Fitting a helical minibinder to ATP synthase subunit delta

How does a small protein hold on to a greasy patch surrounded by charges? That was the problem posed by this site on ATP synthase subunit delta. Its helices presented valine, leucine and alanine side chains, bordered by glutamates and arginines. A binder had to cover the nonpolar surface while leaving the charged groups either a partner or access to water.

The target had this sequence: MAVSEAIARRYASAYFDLAEEAGEVDRRGEELSEVAEALGDPRVVQVLASPRLSAEQRIETALALLEGRSEPVRNLMRLLIQHGRIAALPAVVTHYRRLSDEASGVVRAEVTAAIPVDRGLEERIGRTLSERLGGQVQTAVRQDPAILGGLIIRVGDRVIDGSVRTRLQQLRAALA

The starting design, a minibinder of 65 residues, had this one: MSSSSSSSKREEALELYRDFLELAEENEERLERAKEEGDREEIRRAEFVIRVYRHLVRIYRELLQ

Backbone model:
Amino acid sequence: MAVSEAIARRYASAYFDLAEEAGEVDRRGEELSEVAEALGDPRVVQVLASPRLSAEQRIETALALLEGRSEPVRNLMRLLIQHGRIAALPAVVTHYRRLSDEASGVVRAEVTAAIPVDRGLEERIGRTLSERLGGQVQTAVRQDPAILGGLIIRVGDRVIDGSVRTRLQQLRAALA
Amino acid sequence: MSSSSSSSKREEALELYRDFLELAEENEERLERAKEEGDREEIRRAEFVIRVYRHLVRIYRELLQ
Repeated sequence: MAVSEAIARRYASAYFDLAEEAGEVDRRGEELSEVAEALGDPRVVQVLASPRLSAEQRIETALALLEGRSEPVRNLMRLLIQHGRIAALPAVVTHYRRLSDEASGVVRAEVTAAIPVDRGLEERIGRTLSERLGGQVQTAVRQDPAILGGLIIRVGDRVIDGSVRTRLQQLRAALA
Repeated sequence: MSSSSSSSKREEALELYRDFLELAEENEERLERAKEEGDREEIRRAEFVIRVYRHLVRIYRELLQ
């Protein structure tokens, strides 16, 4: 059963708002991630979405699996199962992480690079962006050999162009 | 559709039982590694995942009786 990104975002926002009001954004995010690691497995989702069980049976199973977990995460799972949306759990985690990063001053940057990017290069790109943007930046890097001259950086809806043209203008200004 | 016989239902339950048992065992190895490294957060995560899979193993073991 398919769940739109808008629906997953709504669940993540509601869960985040509760965590923010409690001052526990990081703790609730880690708990959500831990729960999603186990319950988001396709085989567990198959069980929790099975039409062979009633919704109440699926909820009781999920809550038994979540013994000792916080009421917010238990309530989130109840709602997802009640509305047949347990398969959205990985997307809910992704959107929660985005909200958490934004609240802590972490900026997500999508970096398109002309060359292959391994993990070490990705880390260096992230560090460079953090130094240039004056804050905490998390990067998601992809390769597009067709781009001209290096890097295109997208931050939210803005595009920050690290192209050769911009670099030359910065160098020219620095030489006075 | 292959889900209409009691033998087919038993085969599905057995497959899930084996899957959850394997997942539990994999995470037990993960837990042992985390203990050797002293990684408290990884220990906690592995312990939770093991409990989830072991609970599902119990459910499906009972269905197979």

All the structures and binding effects described here were computed by a structure prediction model, and none was measured in a laboratory.

The binder met the target with two helices. The first lay against target Arg43, Val44 and Val47, and formed salt bridges with target Arg52 and Glu37. The second covered the nonpolar surface around target Ala38, Leu39 and Leu65, and offered two arginines to the nearby glutamates. A script chose the replacements, making each mutant from the best design so far, which I will call the parent.

The first mutant combined L23F and L56D. Binder Leu23 had rested against target Arg43, and binder Leu56 against target Val44 and Leu65. The pair was expected to hurt binding badly, and no reliable bound arrangement emerged. Burying a carboxylate between nonpolar side chains was a plausible cause, since it would lose water and gain no partner, but the larger ring at position 23 could also have contributed.

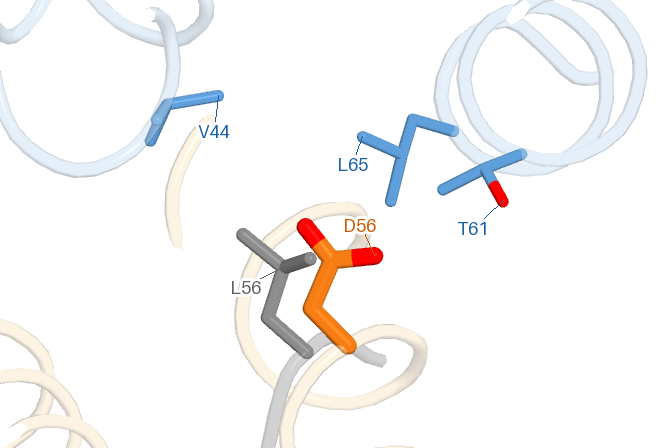
L56D is laid onto the parent's pose near target Val44, Thr61 and Leu65, with the old side chain gray, the new one orange and target residues blue. The close-ups each come from a single predicted structure, whose polar contacts are dashed; the description keeps to bonds found in a majority of the models.

Next, Y53F removed the hydroxyl from binder Tyr53, which only grazed target Glu37, Ala38, Asp41 and Val44. This replacement was expected to hurt, and the binder's placement became uncertain. The hydroxyl may have suited that partly polar spot in this parent, though such faint contacts did not really explain the loss.

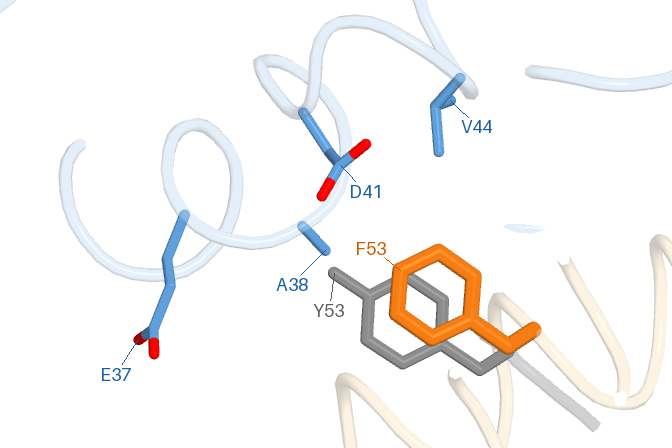
Y53F is shown beside target Glu37, Ala38, Asp41 and Val44.

Binder Glu26, on the first helix, had no lasting contact with the target, and E26L exchanged its charge for a hydrocarbon. The expectation was that this would hurt. The mutant could not be placed with confidence, and the contacts offered no explanation.

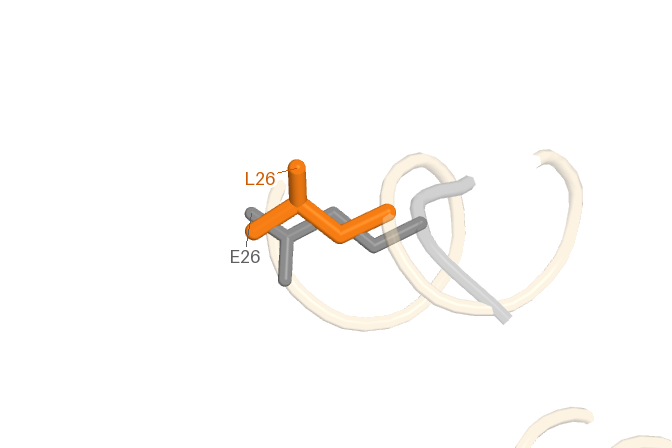
E26L is shown with no target residue near enough to draw.

Another mutant paired L23V with R45I. Binder Leu23 had touched target Arg43, while binder Arg45 had hydrogen-bonded to target Ser33 and formed salt bridges with target Glu34 and Glu37. Together the replacements were expected to hurt severely, and they left no trustworthy complex to inspect. Isoleucine could supply none of those polar interactions, and both new residues were beta-branched, a shape that helices tend to disfavor. Either could have mattered.

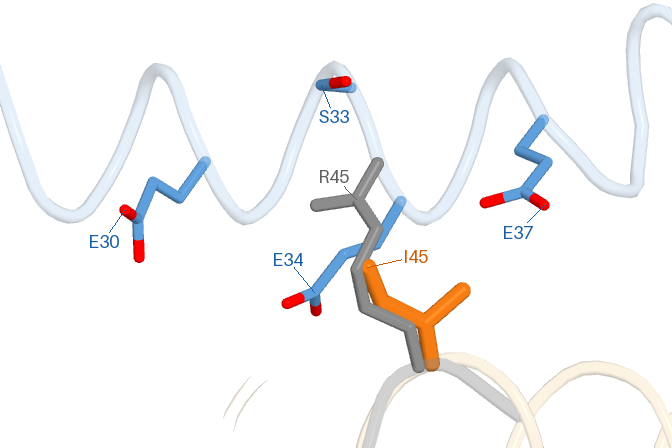
R45I is overlaid on the parent's pose beside target Glu30, Ser33, Glu34 and Glu37.

F48D and H55N put smaller polar side chains on the second helix. Binder Phe48 had lain against target Val35, Ala38 and Arg69, and binder His55 against target Leu65. This combination was expected to hurt a great deal. With no dependable pose, I could only infer that losing two rings uncovered nonpolar surface, and that aspartate sat poorly near target Glu34.

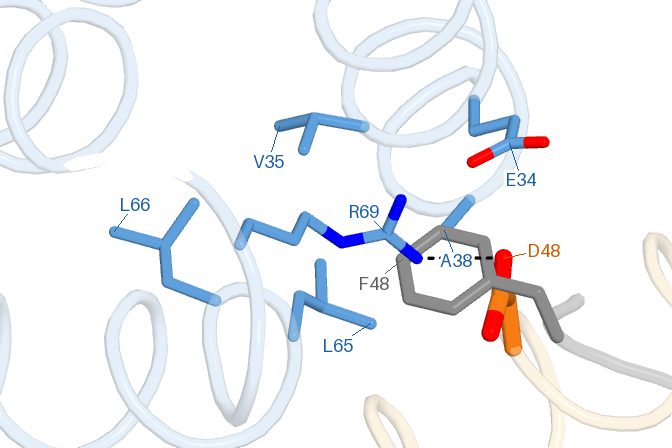
F48D appears among target Glu34, Val35, Ala38, Leu65, Leu66 and Arg69.

R45M then changed binder Arg45 alone, the partner of target Ser33, Glu34 and Glu37. Methionine was expected to hurt, and the binding geometry was left unresolved. Because it kept a long, flexible chain but lacked the charged tip, the result suggested that arginine's polar interactions mattered here.

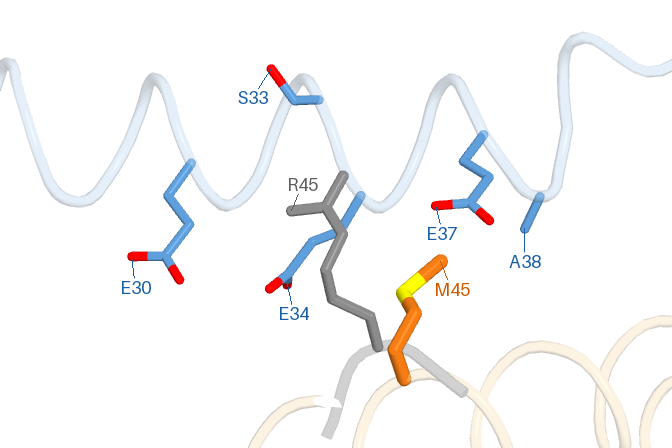
R45M is drawn with target Glu30, Ser33, Glu34, Glu37 and Ala38.

The next mutant exchanged aromatics for other aromatics through F48W and Y60F. Binder Phe48 had contacted target Val35, Ala38 and Arg69, and binder Tyr60 had leaned on target Val47. These changes were expected to hurt greatly, and no convincing complex formed. Tryptophan might have been too bulky, or the tyrosine hydroxyl might have been useful; the mutant did not separate the two.

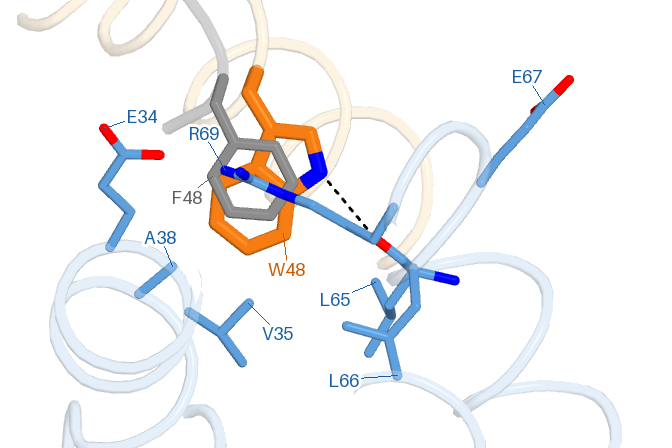
F48W is shown with target Glu34, Val35, Ala38, Leu65, Leu66, Glu67 and Arg69.

K9F placed a ring early in the first helix, where binder Lys9 had made no steady contact. It was expected to help substantially, and this mutant became the parent. The new Phe9 lay against target Arg52, which had already formed a salt bridge with binder Glu12 in the starting design. An aromatic face can pack along an arginine's flat guanidinium group or its hydrocarbon stem, so the likely gain was an extension of the interface.

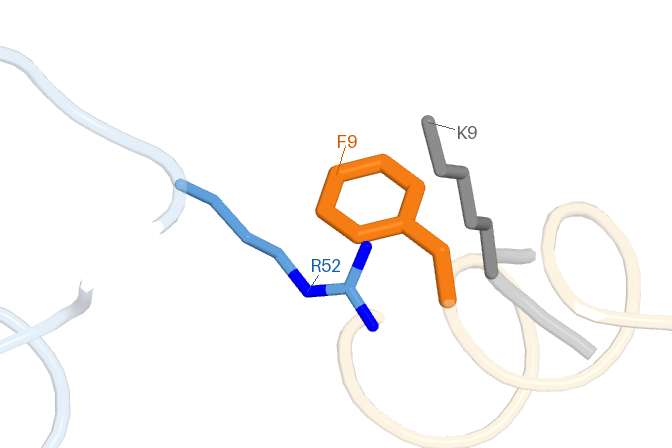
K9F is shown next to target Arg52.

On that parent, Y53N shortened binder Tyr53, still in glancing contact with target Glu37, Ala38, Asp41 and Val44. Asparagine was expected to hurt markedly, and the binder lost its well-defined placement. Perhaps the ring filled space or supported the binder's own fold, and asparagine is also a poor helix former. Light contact with the target had not made the position free to change.

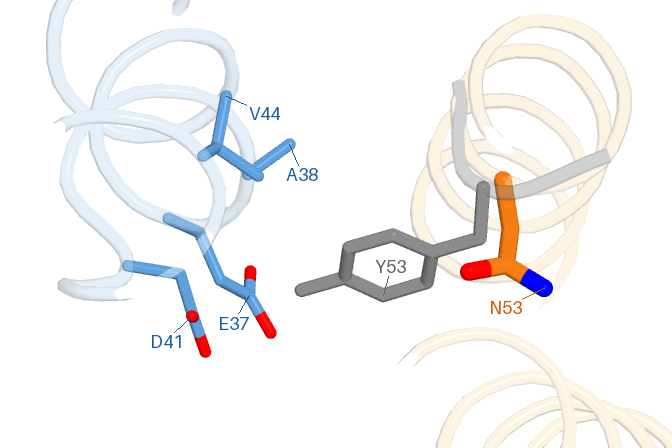
Y53N is superimposed on the parent's pose near target Glu37, Ala38, Asp41 and Val44.

F9L, L23I and R45K came together. Binder Phe9 had touched target Arg52, binder Leu23 had touched target Arg43, and binder Arg45 had lain along target Glu34 while pairing with target Glu37. The trio was expected to hurt heavily and gave no reliable structure. Each replacement preserved nonpolar character or charge, so shape probably mattered at one or more of these positions.

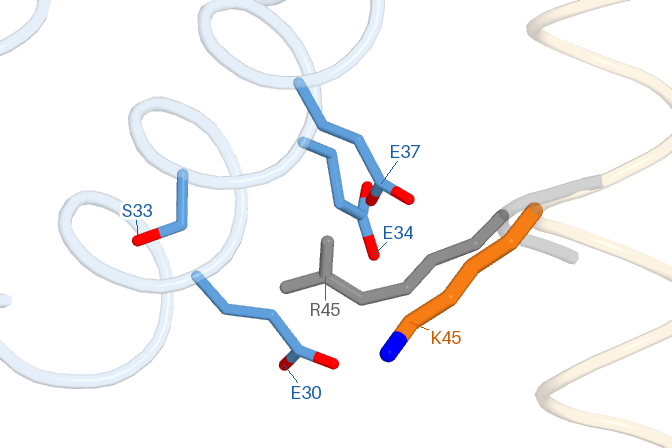
R45K appears beside target Glu30, Ser33, Glu34 and Glu37.

F9K and F48R turned two rings into positive charges. Binder Phe9 had covered target Arg52, and in this parent binder Phe48 met target Glu34, Val35, Leu66 and Arg69. The mutant was expected to hurt binding sharply, with its position on the target left in doubt. It undid the earlier gain at position 9, and it may also have introduced repulsion between binder Arg48 and target Arg69.

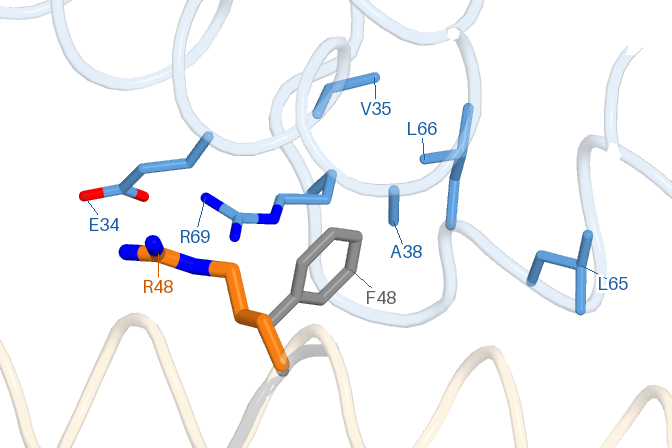
F48R is laid onto the parent's pose among target Glu34, Val35, Ala38, Leu65, Leu66 and Arg69.

S7P and F48Y followed. Binder Ser7, near the start of the first helix, had no persistent target contact, while binder Phe48 sat against target Glu34, Val35, Leu66 and Arg69. This pair was expected to help, and both replacements were carried forward. Binder Tyr48 packed against target Glu34, Ala38 and Arg69 and made a hydrogen bond to the backbone of target Leu65. Keeping the ring while adding a polar anchor was an attractive explanation. Binder Pro7 found no steady partner, but an effect on the start of the helix could not be excluded.

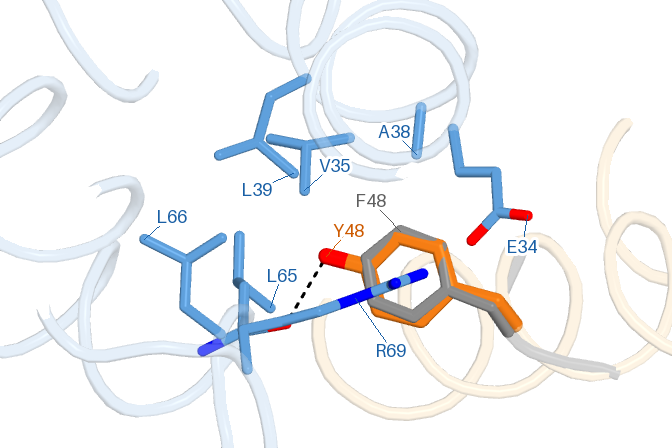
F48Y is drawn with target Glu34, Val35, Ala38, Leu39, Leu65, Leu66 and Arg69.

I59Y enlarged binder Ile59, which had just brushed target Thr61. The replacement was expected to help, so it joined the parent. Binder Tyr59 made only slight contact with target Leu53, while binder Tyr48 gained packing against target Val35. A small adjustment in how the helix sat might have been responsible, since the new ring's own contacts explained little.

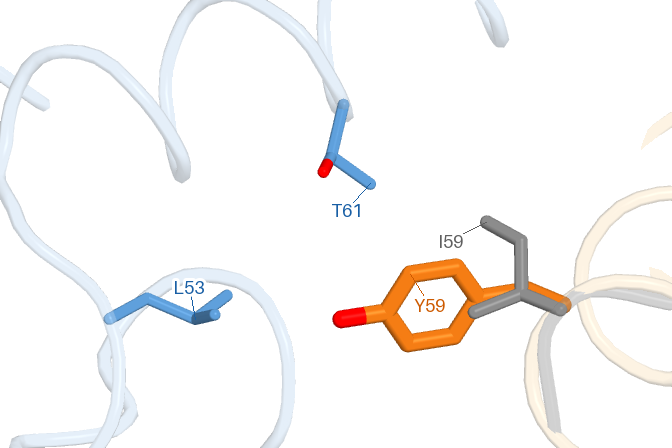
I59Y is shown with target Leu53 and Thr61.

R45A cut binder Arg45 back to a methyl group, where it had hydrogen-bonded to target Ser33, packed against target Glu34 and paired with target Glu37. The truncation was expected to hurt. Alanine scarcely reached the two glutamates, and binder Arg51 now lay near the like charge of target Arg69. As with methionine, the probable cost was the loss of a positive partner for this acidic patch.

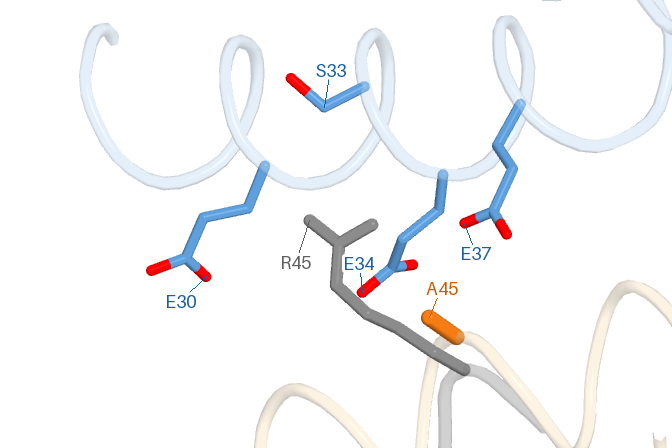
R45A is shown near target Glu30, Ser33, Glu34 and Glu37.

Back on the first helix, F20M replaced binder Phe20, whose ring had spanned target Arg43, Val44 and Val47. It was expected to hurt badly. Methionine retained the first two contacts but lost target Val47. Binder Leu16 shifted from target Arg43 to Val47, and binder Glu12 lost a hydrogen bond to target Gln46. New contacts appeared, from binder Leu23 to target Asp41 and from binder Tyr53 to the backbone of target Ala38, without making up the difference. The broad, rigid ring seemed to seat this helix in a way that a flexible chain could not.

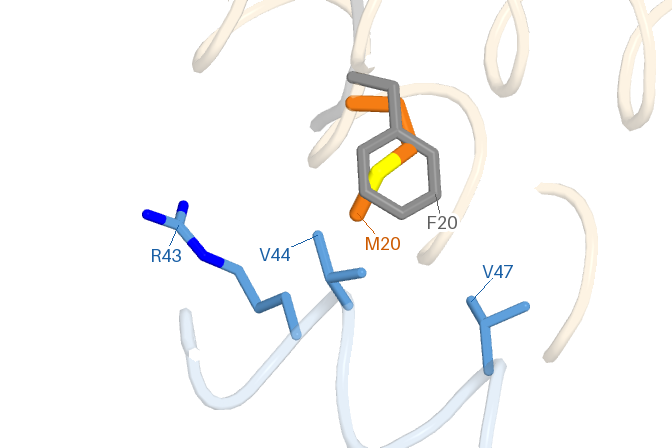
F20M appears against target Arg43, Val44 and Val47.

Its neighbor, binder Asp19, also rested on target Arg43, and D19S made it smaller and neutral. This was expected neither to help nor to hurt appreciably, and the parent was retained. Serine hardly touched the arginine, which suggested that the aspartate's contact had contributed little despite the opposite charges.

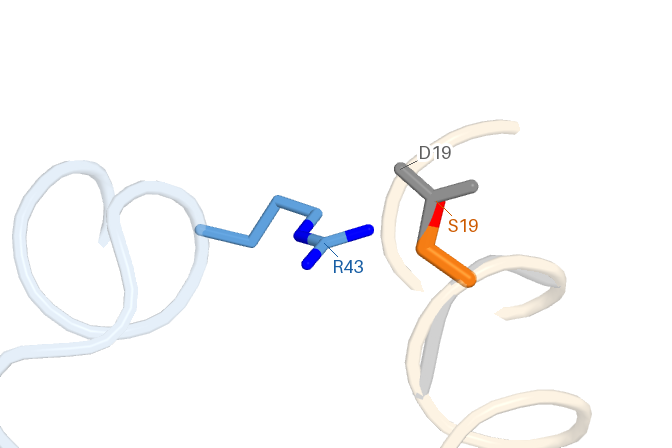
D19S is drawn beside target Arg43.

V49K, Y53F and H55Y altered the second helix together. Binder Val49 had contacted target Glu37 and Ala38, binder Tyr53 had skimmed those residues along with target Asp41 and Val44, and binder His55 had rested on target Leu65. The combination was expected to help, and all three were kept. Binder Lys49 preserved the old packing and added a salt bridge to target Glu37. Binder Phe53 settled against target Val44, binder Tyr55 covered target Ala64 and Leu65, and binder Tyr48 gained contact with target Leu39. Better charge pairing and wider nonpolar coverage were plausible reasons, but no single replacement could take the credit. Y53F alone had been expected to hurt the starting design, so either its new surroundings changed its effect or its companions outweighed its cost.

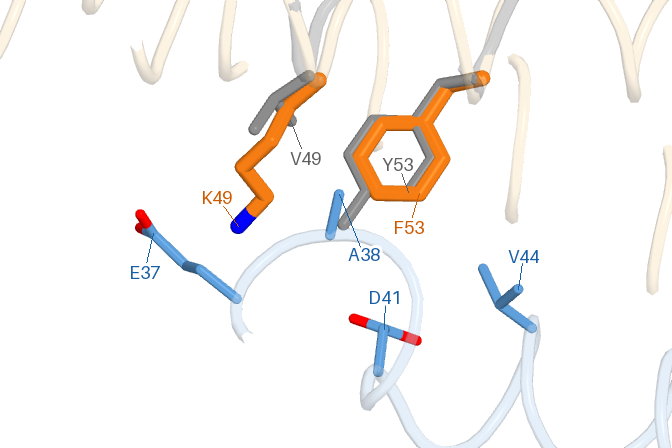
V49K and Y53F are shown with target Glu37, Ala38, Asp41 and Val44.

That mutant was the best design overall. It carried S7P, K9F, F48Y, V49K, Y53F, H55Y and I59Y, which together were expected to help greatly relative to the start, and its interface was predicted with confidence.

Its sequence was: MSSSSSPSFREEALELYRDFLELAEENEERLERAKEEGDREEIRRAEYKIRVFRYLVRYYRELLQ

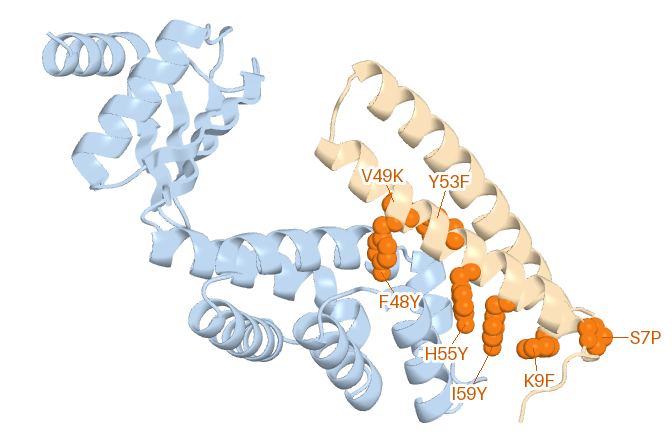
The whole final complex is shown with the target pale blue, the binder pale orange and the side chains that differ from the start as orange spheres.

So what did this target want from a binder? On the binder's first helix, the predictions favored aromatic rings at positions 9 and 20, one against target Arg52 and the other across target Arg43, Val44 and Val47. Single replacements supported both, whereas binder position 19 tolerated a serine. Facing the target's glutamates, the predictions favored positive charge. The clearest case was binder Arg45, accompanied in the final model by salt bridges from binder Arg44 and Lys49.

Over the nonpolar patch, the favored design kept binder Val52 and Leu56 and surrounded them with rings at positions 48, 53, 55 and 60, with Tyr48 also reaching the target's backbone. Tyrosine at binder position 59 was favored in its own right, while the evidence for the tyrosines at 48 and 55 came only from combinations.

The predictions argued against methionine or alanine at binder position 45, against giving up the ring at 20 or 53, and against leucine at 26. Less directly, they disfavored a charge at 48 or 56 and tryptophan at 48. What they favored overall was close-fitting nonpolar cover in the middle of the site, rings against its arginines, and long positive side chains along its acidic edge.